The target is the bacterial large ribosomal subunit protein bL21: MATYAIVKTGGKQYKVAVGDLVKVEKIEGAPGTAVDLSPVLVVNGAELTADADKLAKVSVSAEVVEQTKGPKIRIHKFKNKTGYHKRQGHRQPLTVLKVTGIK

The starting binder is an antibody Fv, numbered sequentially along each chain: VH: EVQLVQSGAEVKKPGASVKVSCKASGYTFTGYAHHWVRQAPGQGLEWIGGIWISLGATKYRQKFQGRVTMTADTSTSTVYMELSSLRSEDTAVYYCARGRKIKLGPFGVSEDPVWGQGTLVTVSS VL: DVQVTQSPSSLSASVGDRVTITCRSSQSLSFGSSTNFLSWYLHKPGKAPQLLIYEASNRASGVPDRFSGSGSGTDFTLTISSLQPEDFATYYCMQELTPIRTFGQGTKVEIK

In silico complex, binder last:
């Protein structure tokens, strides 16, 4: 019924459809930069396209909305008996994309 | 072939408005950011603002806020910049530009910005 | 708006000279550990600006390797290792961290 794609970026896969806002592993681009994503599967109703030659003809387009960070993750480090418990804050760099087309 | 073709030179009096057009061809118009940049005689480059058609967003430098409006007509693939309450210091060459594209697919190459030829706007009494 | 300031405003140099131009931002342009949203442009009268360097250190397509960019955070440098006759122009840094872009005031490189 609806067209969607599975795209791979930053070692992860994401399900995307036109109009979606998707947070992905960091892509280096200023806000507003156009991005072509790499599809590994396209689904159009009951039809699946997974063949590499056919996928090479598919364009999955997006735009960078913002560069942001994910939820804060606490990382515990335990020092030896002369040290003290140390907590580190870490937030992964993420890119918010708006999917603009699957063609 | 990718092109941005701008409207011709304009001569305006102080207090008037000017609307410069920038017609795009050779690419998917709505998939890119479009920017306006100017250079007045003897001055540096100045970013005026941008329009992100697919995001439905416009942003302007603070100094132009309230005097500039950027619009797009998707049926003609044309971006517009209108600058009102013109002053002599608005005399400049105005450029439109299409933003960069990053290609992550296996067969693509990233795309650099594309620039229009520039439009001279002269504001004089 | 984020401000960027270039130094020097102008310089005189001879063909073959090494030229260094600096750009300082009013706030950090870093995102993540490695990305800095600072570009360098070349501009000659009567022509559209030309992108030289994006994201502080990446050469744009077709840009000669004598052009290099470096720096991070608030401090950035454009270097021309051996100035050529076609390099006499005005150079601009531009920040892209925010949707609202800002150019530096420019550095004019003139023949000595």
């Amino acid at each position: 019924m609806a067209t969607y794609a599975i795209v791979k970026t930053g070692g992860k896969q994401y399900k995307v459809a036109v109009g979606d806002l998707v947070k992905v592993e960091k892509i280096e681009g200023a806000p507003g930069t156009a991005v072509d994503l790499s599809p590994v599967l396209v689904v159009n109703g009951a039809e699946l396209t997974a063949d590499a030659d056919k996928l090479a003809k598919v364009s999955v387009s997006a735009e960078v909305v913002e560069q942001t960070k994910g939820p804060k993750i606490r990382i515990h480090k335990f020092k030896n008996k002369t040290g003290y418990h140390k907590r580190q804050g870490h937030r992964q760099p993420l890119t918010v994309l708006k999917v603009t087309g699957i063609k | 072939e990718v092109q941005l073709v701008q409207s011709g030179a304009e001569v305006k009096k102080p207090g008037a408005s000017v609307k410069v057009s920038c017609k795009a061809s050779g690419y998917t118009f709505t998939g890119y950011a479009h920017h306006w940049v100017r250079q007045a005689p003897g001055q540096g480059l100045e970013w005026i603002g941008g329009i992100w058609i697919s995001l439905g967003a416009t942003k302007y430098r603070q100094k132009f806020q309230g005097r500039v409006t950027m619009t797009a007509d998707t049926s003609t693939s044309t971006v517009y910049m209108e600058l009102s309450s013109l002053r002599s210091e608005d005399t400049a060459v105005y450029y439109c530009a299409r933003g960069r594209k990053i290609k992550l697919g296996p067969f693509g190459v990233s795309e650099d910005p594309v620039w229009g030829q520039g439009t001279l706007v002269t504001v004089s009494s | 708006d984020v401000q960027v300031t270039q130094s020097p405003s102008s310089l005189s140099a001879s063909v073959g000279d090494r030229v260094t131009i600096t750009c300082r931002s009013s706030q950090s342009l870093s995102f993540g550990s490695s990305t800095n949203f600072l570009s360098w442009y070349l501009h000659k009268p009567g022509k559209a600006p030309q992108l030289l360097i994006y994201e502080a250190s990446n050469r744009a397509s077709g840009v000669p390797d004598r052009f290099s960019g470096s720096g991070s955070g608030t401090d950035f440098t454009l270097t021309i290792s051996s100035l050529q006759p076609e390099d006499f122009a005005t150079y601009y840094c531009m920040q892209e961290l925010t949707p609202i872009r800002t150019f530096g005031q420019g550095t004019k490189v003139e023949i000595k």

Every structure and effect on binding described here comes from computation, not experiment.

## Candidate 1

Q: Is R to S at heavy-chain position 100 worth pursuing?

A: No, predicted binding is far worse than for the starting design, our first template. The arginine makes a backbone-to-backbone hydrogen bond with target A34. Serine could too, but this candidate cannot be placed reliably, so the contacts leave the loss unexplained.

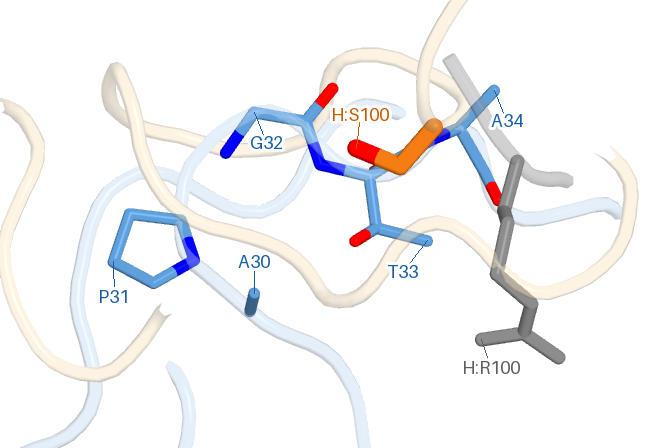
Heavy-chain R (gray) to S (orange) at position 100, overlaid on the template's pose, with target A30 through A34 (blue). Here and below, any dashes link polar atoms that lie close in one sampled model; the discussion ignores those that don't recur across predictions.

## Candidate 2

Q: Are Y to F at heavy-chain position 32 and R to Y at heavy-chain position 100 bad news?

A: Yes, predicted binding weakens. In the template, heavy-chain Y32 rests against target A34 and has a backbone hydrogen bond to target E63. The new arrangement is uncertain, and neither mutation can be blamed alone.

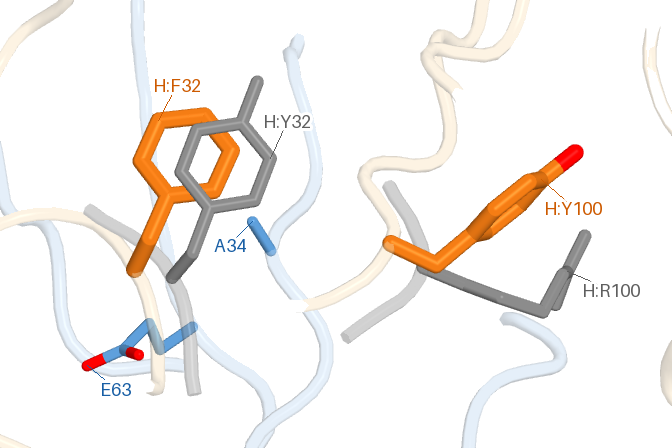
Heavy-chain Y to F at position 32 and R to Y at position 100, with target A34 and E63.

## Candidate 3

Q: Is I to Y at heavy-chain position 102 likely to make the binder stickier?

A: No, it is predicted to be far less sticky. The isoleucine lies against target T33 while its backbone pairs with target A34 and D36. Tyrosine's bulk may disturb that pairing, though no dependable structure shows this.

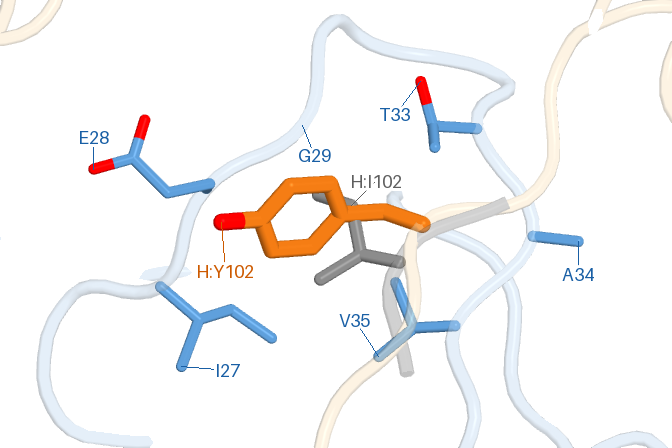
Heavy-chain I to Y at position 102, with target I27, T33, A34 and V35.

## Candidate 4

Q: If we change K to T at heavy-chain position 101, do we lose affinity?

A: Yes, predicted affinity falls sharply. The lysine lies along target A34 and D36, forming a salt bridge with the latter. Threonine's placement is uncertain, but a short, neutral side chain cannot supply that bridge.

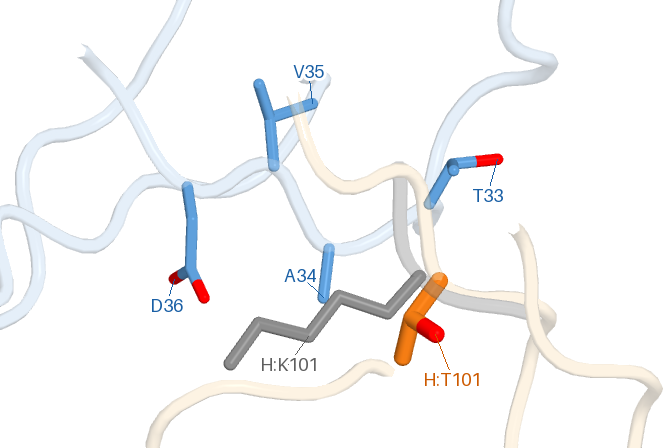
Heavy-chain K to T at position 101, with target T33 through D36.

## Candidate 5

Q: Is W to H at heavy-chain position 52 worth pursuing?

A: Yes, it is predicted to bind better and becomes the template. Tryptophan leans on target G32, whereas histidine hydrogen-bonds to target E63. A smaller, polar ring in CDR-H2 seems to suit this acidic neighbor.

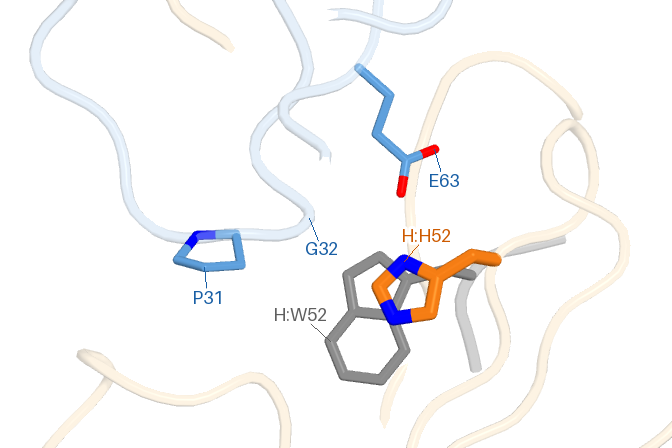
Heavy-chain W to H at position 52, with target P31, G32 and E63.

## Candidate 6

Q: May I ask whether K to Y at heavy-chain position 101, with E to K at light-chain position 55, is bad news?

A: Yes, modelled binding is far worse. Replacing light-chain E55 removes a like charge beside target E28, but replacing heavy-chain K101 sacrifices the salt bridge to target D36. No trustworthy pose emerges, and the two effects cannot be separated.

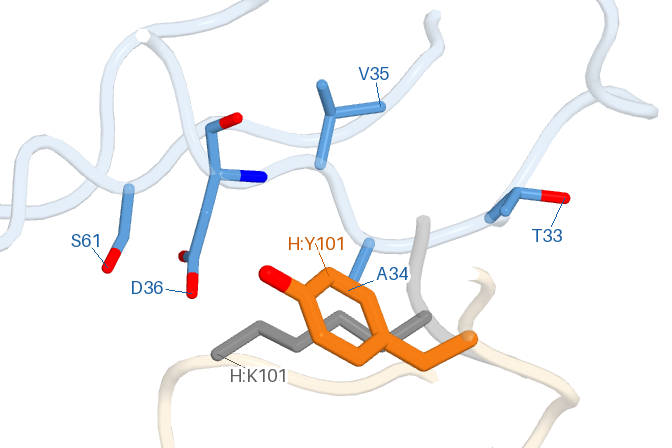
Heavy-chain K to Y at position 101, overlaid on the template's pose, with target A34, D36 and S61.

## Candidate 7

Q: Are E to Q at light-chain position 55 and R to M at light-chain position 101 likely to make the binder stickier?

A: No, it is expected to be less sticky. Glutamine removes the like charge near target E28 and hydrogen-bonds to that residue's backbone. Methionine, however, loses arginine's hydrogen bond to the backbone of target P31, which may outweigh any benefit.

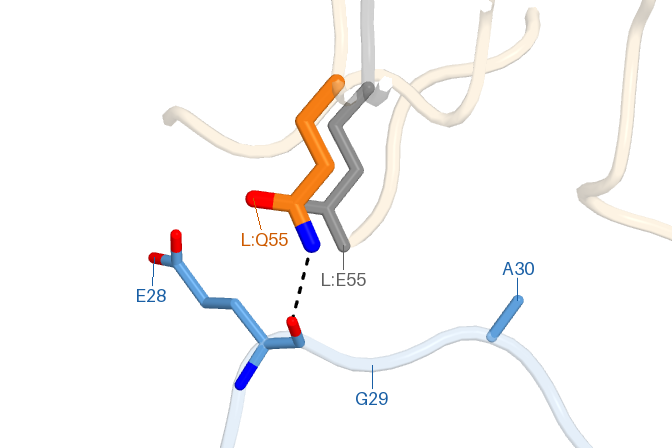
Light-chain E to Q at position 55, with target E28, G29 and A30.

## Candidate 8

Q: If we change G to S at heavy-chain position 105 and P to F at light-chain position 99, do we lose affinity?

A: No, predicted affinity rises greatly, and both mutations enter the template. Proline only grazes target P31, while phenylalanine covers target P31 and G32. Glycine brushes target S38, and serine finds no lasting partner. The aromatic packing plausibly drives the gain, though neither mutation is tested alone. Some contacts elsewhere lapse, including the backbone bond between heavy-chain L104 and target D36.

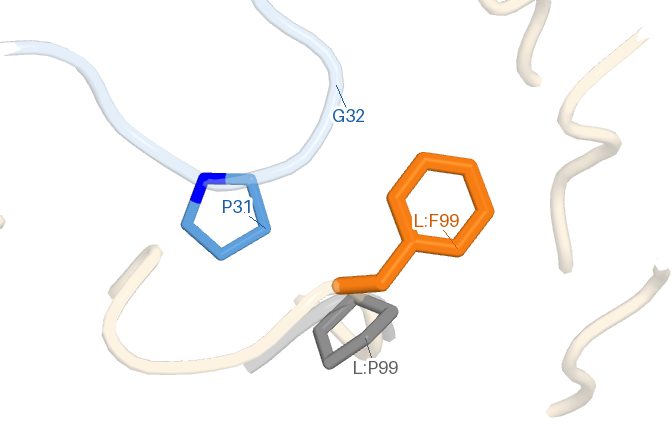
Light-chain P to F at position 99, with target P31 and G32.

## Candidate 9

Q: Is A to V at heavy-chain position 33 worth pursuing?

A: No, predicted binding is worse, even though light-chain T35 regains its packing against target E28. Both alanine and valine sit against target G32, so the contacts offer no clear cause. Space may be tight for a branched side chain.

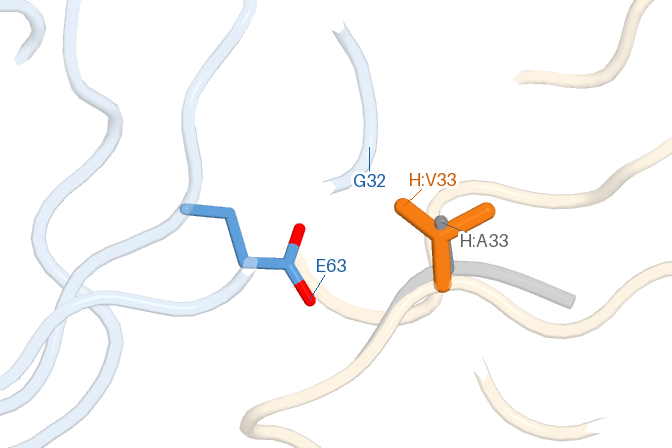
Heavy-chain A to V at position 33, with target G32 and E63.

## Candidate 10

Q: Is E to T at light-chain position 55 bad news for binding?

A: No, the prediction is about the same, and the template stays. Threonine removes the like charge beside target E28 but hardly reaches that residue. Neither this relief nor added hydrogen bonds from heavy-chain S54 and L104 yields a net benefit.

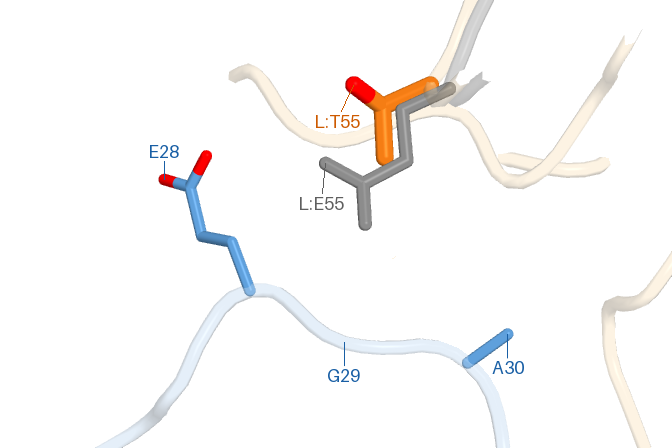
Light-chain E to T at position 55, with target E28, G29 and A30.

## Candidate 11

Q: Is S to D at heavy-chain position 54 likely to make the binder stickier?

A: No, it is predicted to be much less sticky. Serine nestles against target K98, while aspartate contacts target T100 instead and forms no salt bridge with the lysine. Repulsion from nearby target E63 is a plausible cause.

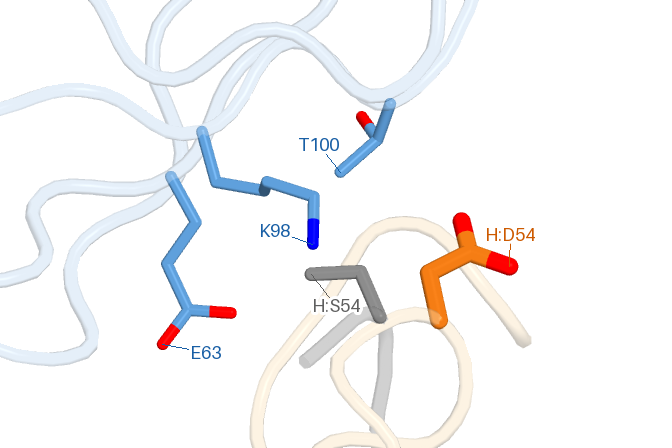
Heavy-chain S to D at position 54, with target E63, K98 and T100.

## Candidate 12

Q: If we change A to D at heavy-chain position 33, do we lose affinity?

A: Yes, computed affinity drops steeply, despite hydrogen bonds gained elsewhere. Aspartate keeps alanine's contact with target G32. As with valine, crowding may be the problem, here perhaps compounded by negative charge near target E63.

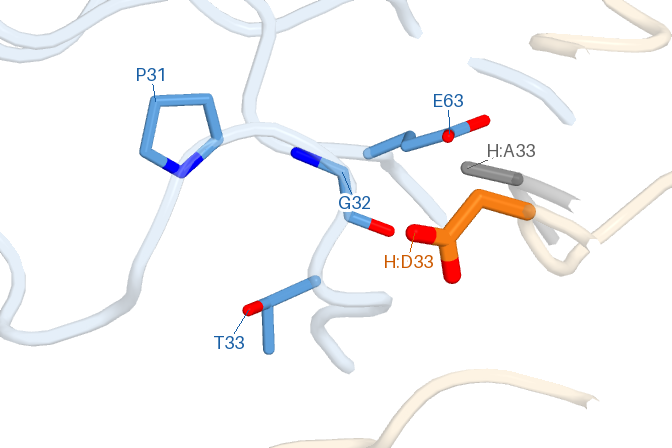
Heavy-chain A to D at position 33, with target P31, G32, T33 and E63.

## Candidate 13

Q: Is F to Y at light-chain position 31 worth pursuing?

A: Not for predicted binding, which is essentially unchanged, so the template stays. Phenylalanine fits against target K26, Q67, T68 and P93. Tyrosine keeps most of that packing and hydrogen-bonds to target Q67 and the backbones of target T68 and L94. Those bonds may only repay the cost of taking its hydroxyl out of water.

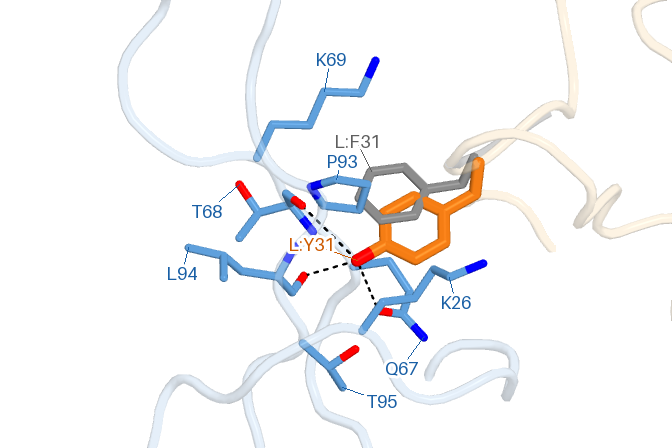
Light-chain F to Y at position 31, with target K26, Q67, T68, P93 and L94.

## Candidate 14

Q: May I ask whether K to Y at heavy-chain position 101 is bad news on its own?

A: Yes, predicted binding is far weaker. Tyrosine still lies along target A34 and D36, but a hydrogen bond replaces the salt bridge. Together with the threonine result, this suggests that the positive charge matters.

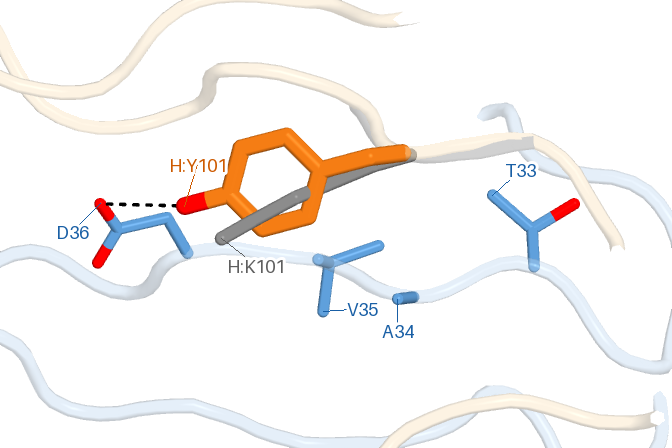
Heavy-chain K to Y at position 101, with target T33 through D36.

## Candidate 15

Q: Is S to D at light-chain position 33 likely to make the binder stickier?

A: No, modelled binding hardly moves, and the template stays. Serine and aspartate both just skim target K26. No salt bridge forms, so the opposite charges may be too loosely associated to help.

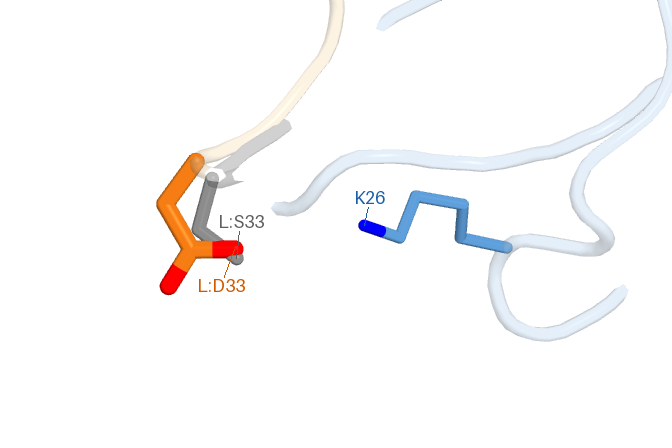
Light-chain S to D at position 33, with target K26.

## Candidate 16

Q: If we change R to Y at heavy-chain position 100 and T to I at light-chain position 98, do we lose affinity?

A: Yes, predicted affinity falls a long way. Tyrosine keeps the backbone bond to target A34 and adds packing against target T33, while isoleucine, like threonine, scarcely meets target P31. Light-chain T35 loses its hydrogen bond to target E28. These shifts hardly explain so large a drop, though every candidate replacing heavy-chain R100 has fared worse.

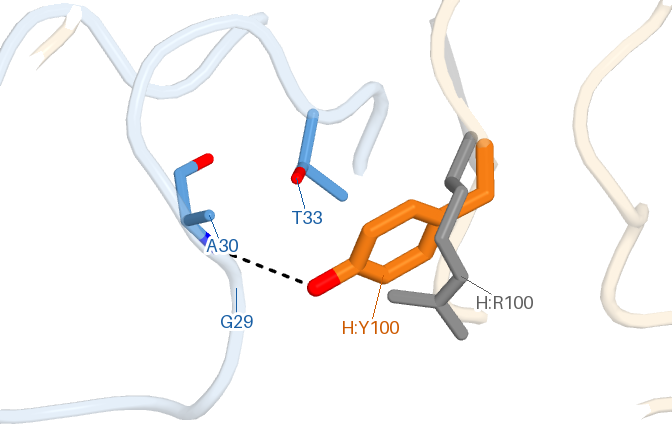
Heavy-chain R to Y at position 100, with target G29, A30 and T33.

## Candidate 17

Q: Is K to S at heavy-chain position 103 worth pursuing?

A: Yes, it is predicted to bind better and becomes the template. This lysine forms a salt bridge with target D36 in the starting design but by now has no stable contact. Serine tucks against that aspartate, and heavy-chain L104 regains its backbone bond there, so a small residue may help CDR-H3 settle. Heavy-chain S54 also gains a hydrogen bond to target E63.

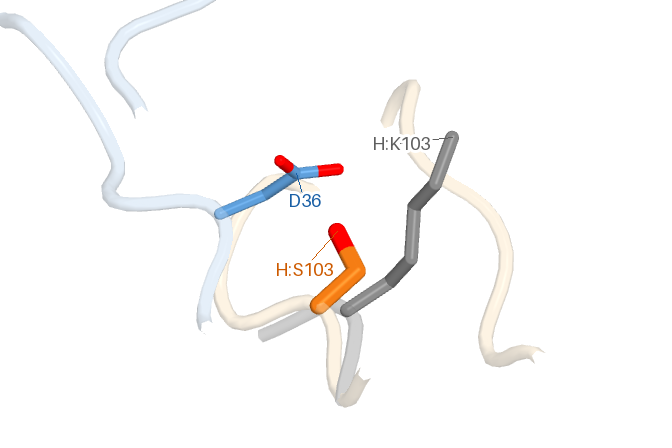
Heavy-chain K to S at position 103, with target D36.

## What the target wants

The best design overall is this last template: VH: EVQLVQSGAEVKKPGASVKVSCKASGYTFTGYAHHWVRQAPGQGLEWIGGIHISLGATKYRQKFQGRVTMTADTSTSTVYMELSSLRSEDTAVYYCARGRKISLSPFGVSEDPVWGQGTLVTVSS VL: DVQVTQSPSSLSASVGDRVTITCRSSQSLSFGSSTNFLSWYLHKPGKAPQLLIYEASNRASGVPDRFSGSGSGTDFTLTISSLQPEDFATYYCMQELTFIRTFGQGTKVEIK

It carries heavy-chain W to H at position 52, K to S at position 103 and G to S at position 105, plus light-chain P to F at position 99. It is predicted to bind far better than the start, with a confidently modelled interface.

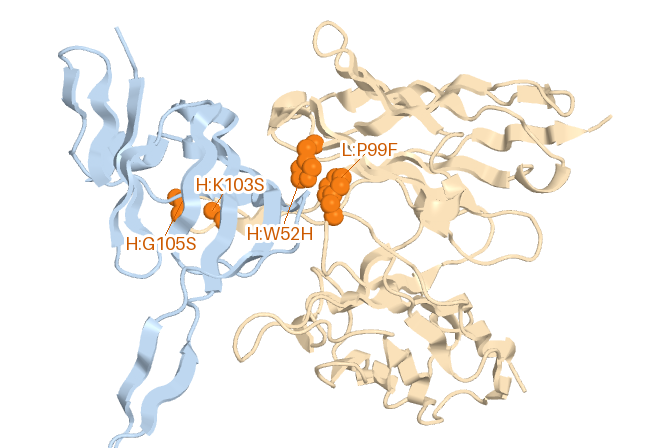
The final complex, with the target pale blue, the binder pale orange and side chains differing from the start as orange spheres.

The predictions favor a CDR-H3 whose backbone pairs with the target strand at A34 and D36. On the heavy chain, they support keeping R100 and I102, a positive charge at 101 and a small serine at 103. Around target G32 and E63, they prefer a small heavy-chain A33 and polar heavy-chain H52 and S54.

On the light chain, they favor an aromatic ring at 31 and probably at 99, with R101 retained for its bond to the backbone of target P31. They weigh against acidic residues at heavy-chain positions 33 and 54, extra bulk at heavy-chain positions 33 and 102, and losing the salt bridge between heavy-chain K101 and target D36.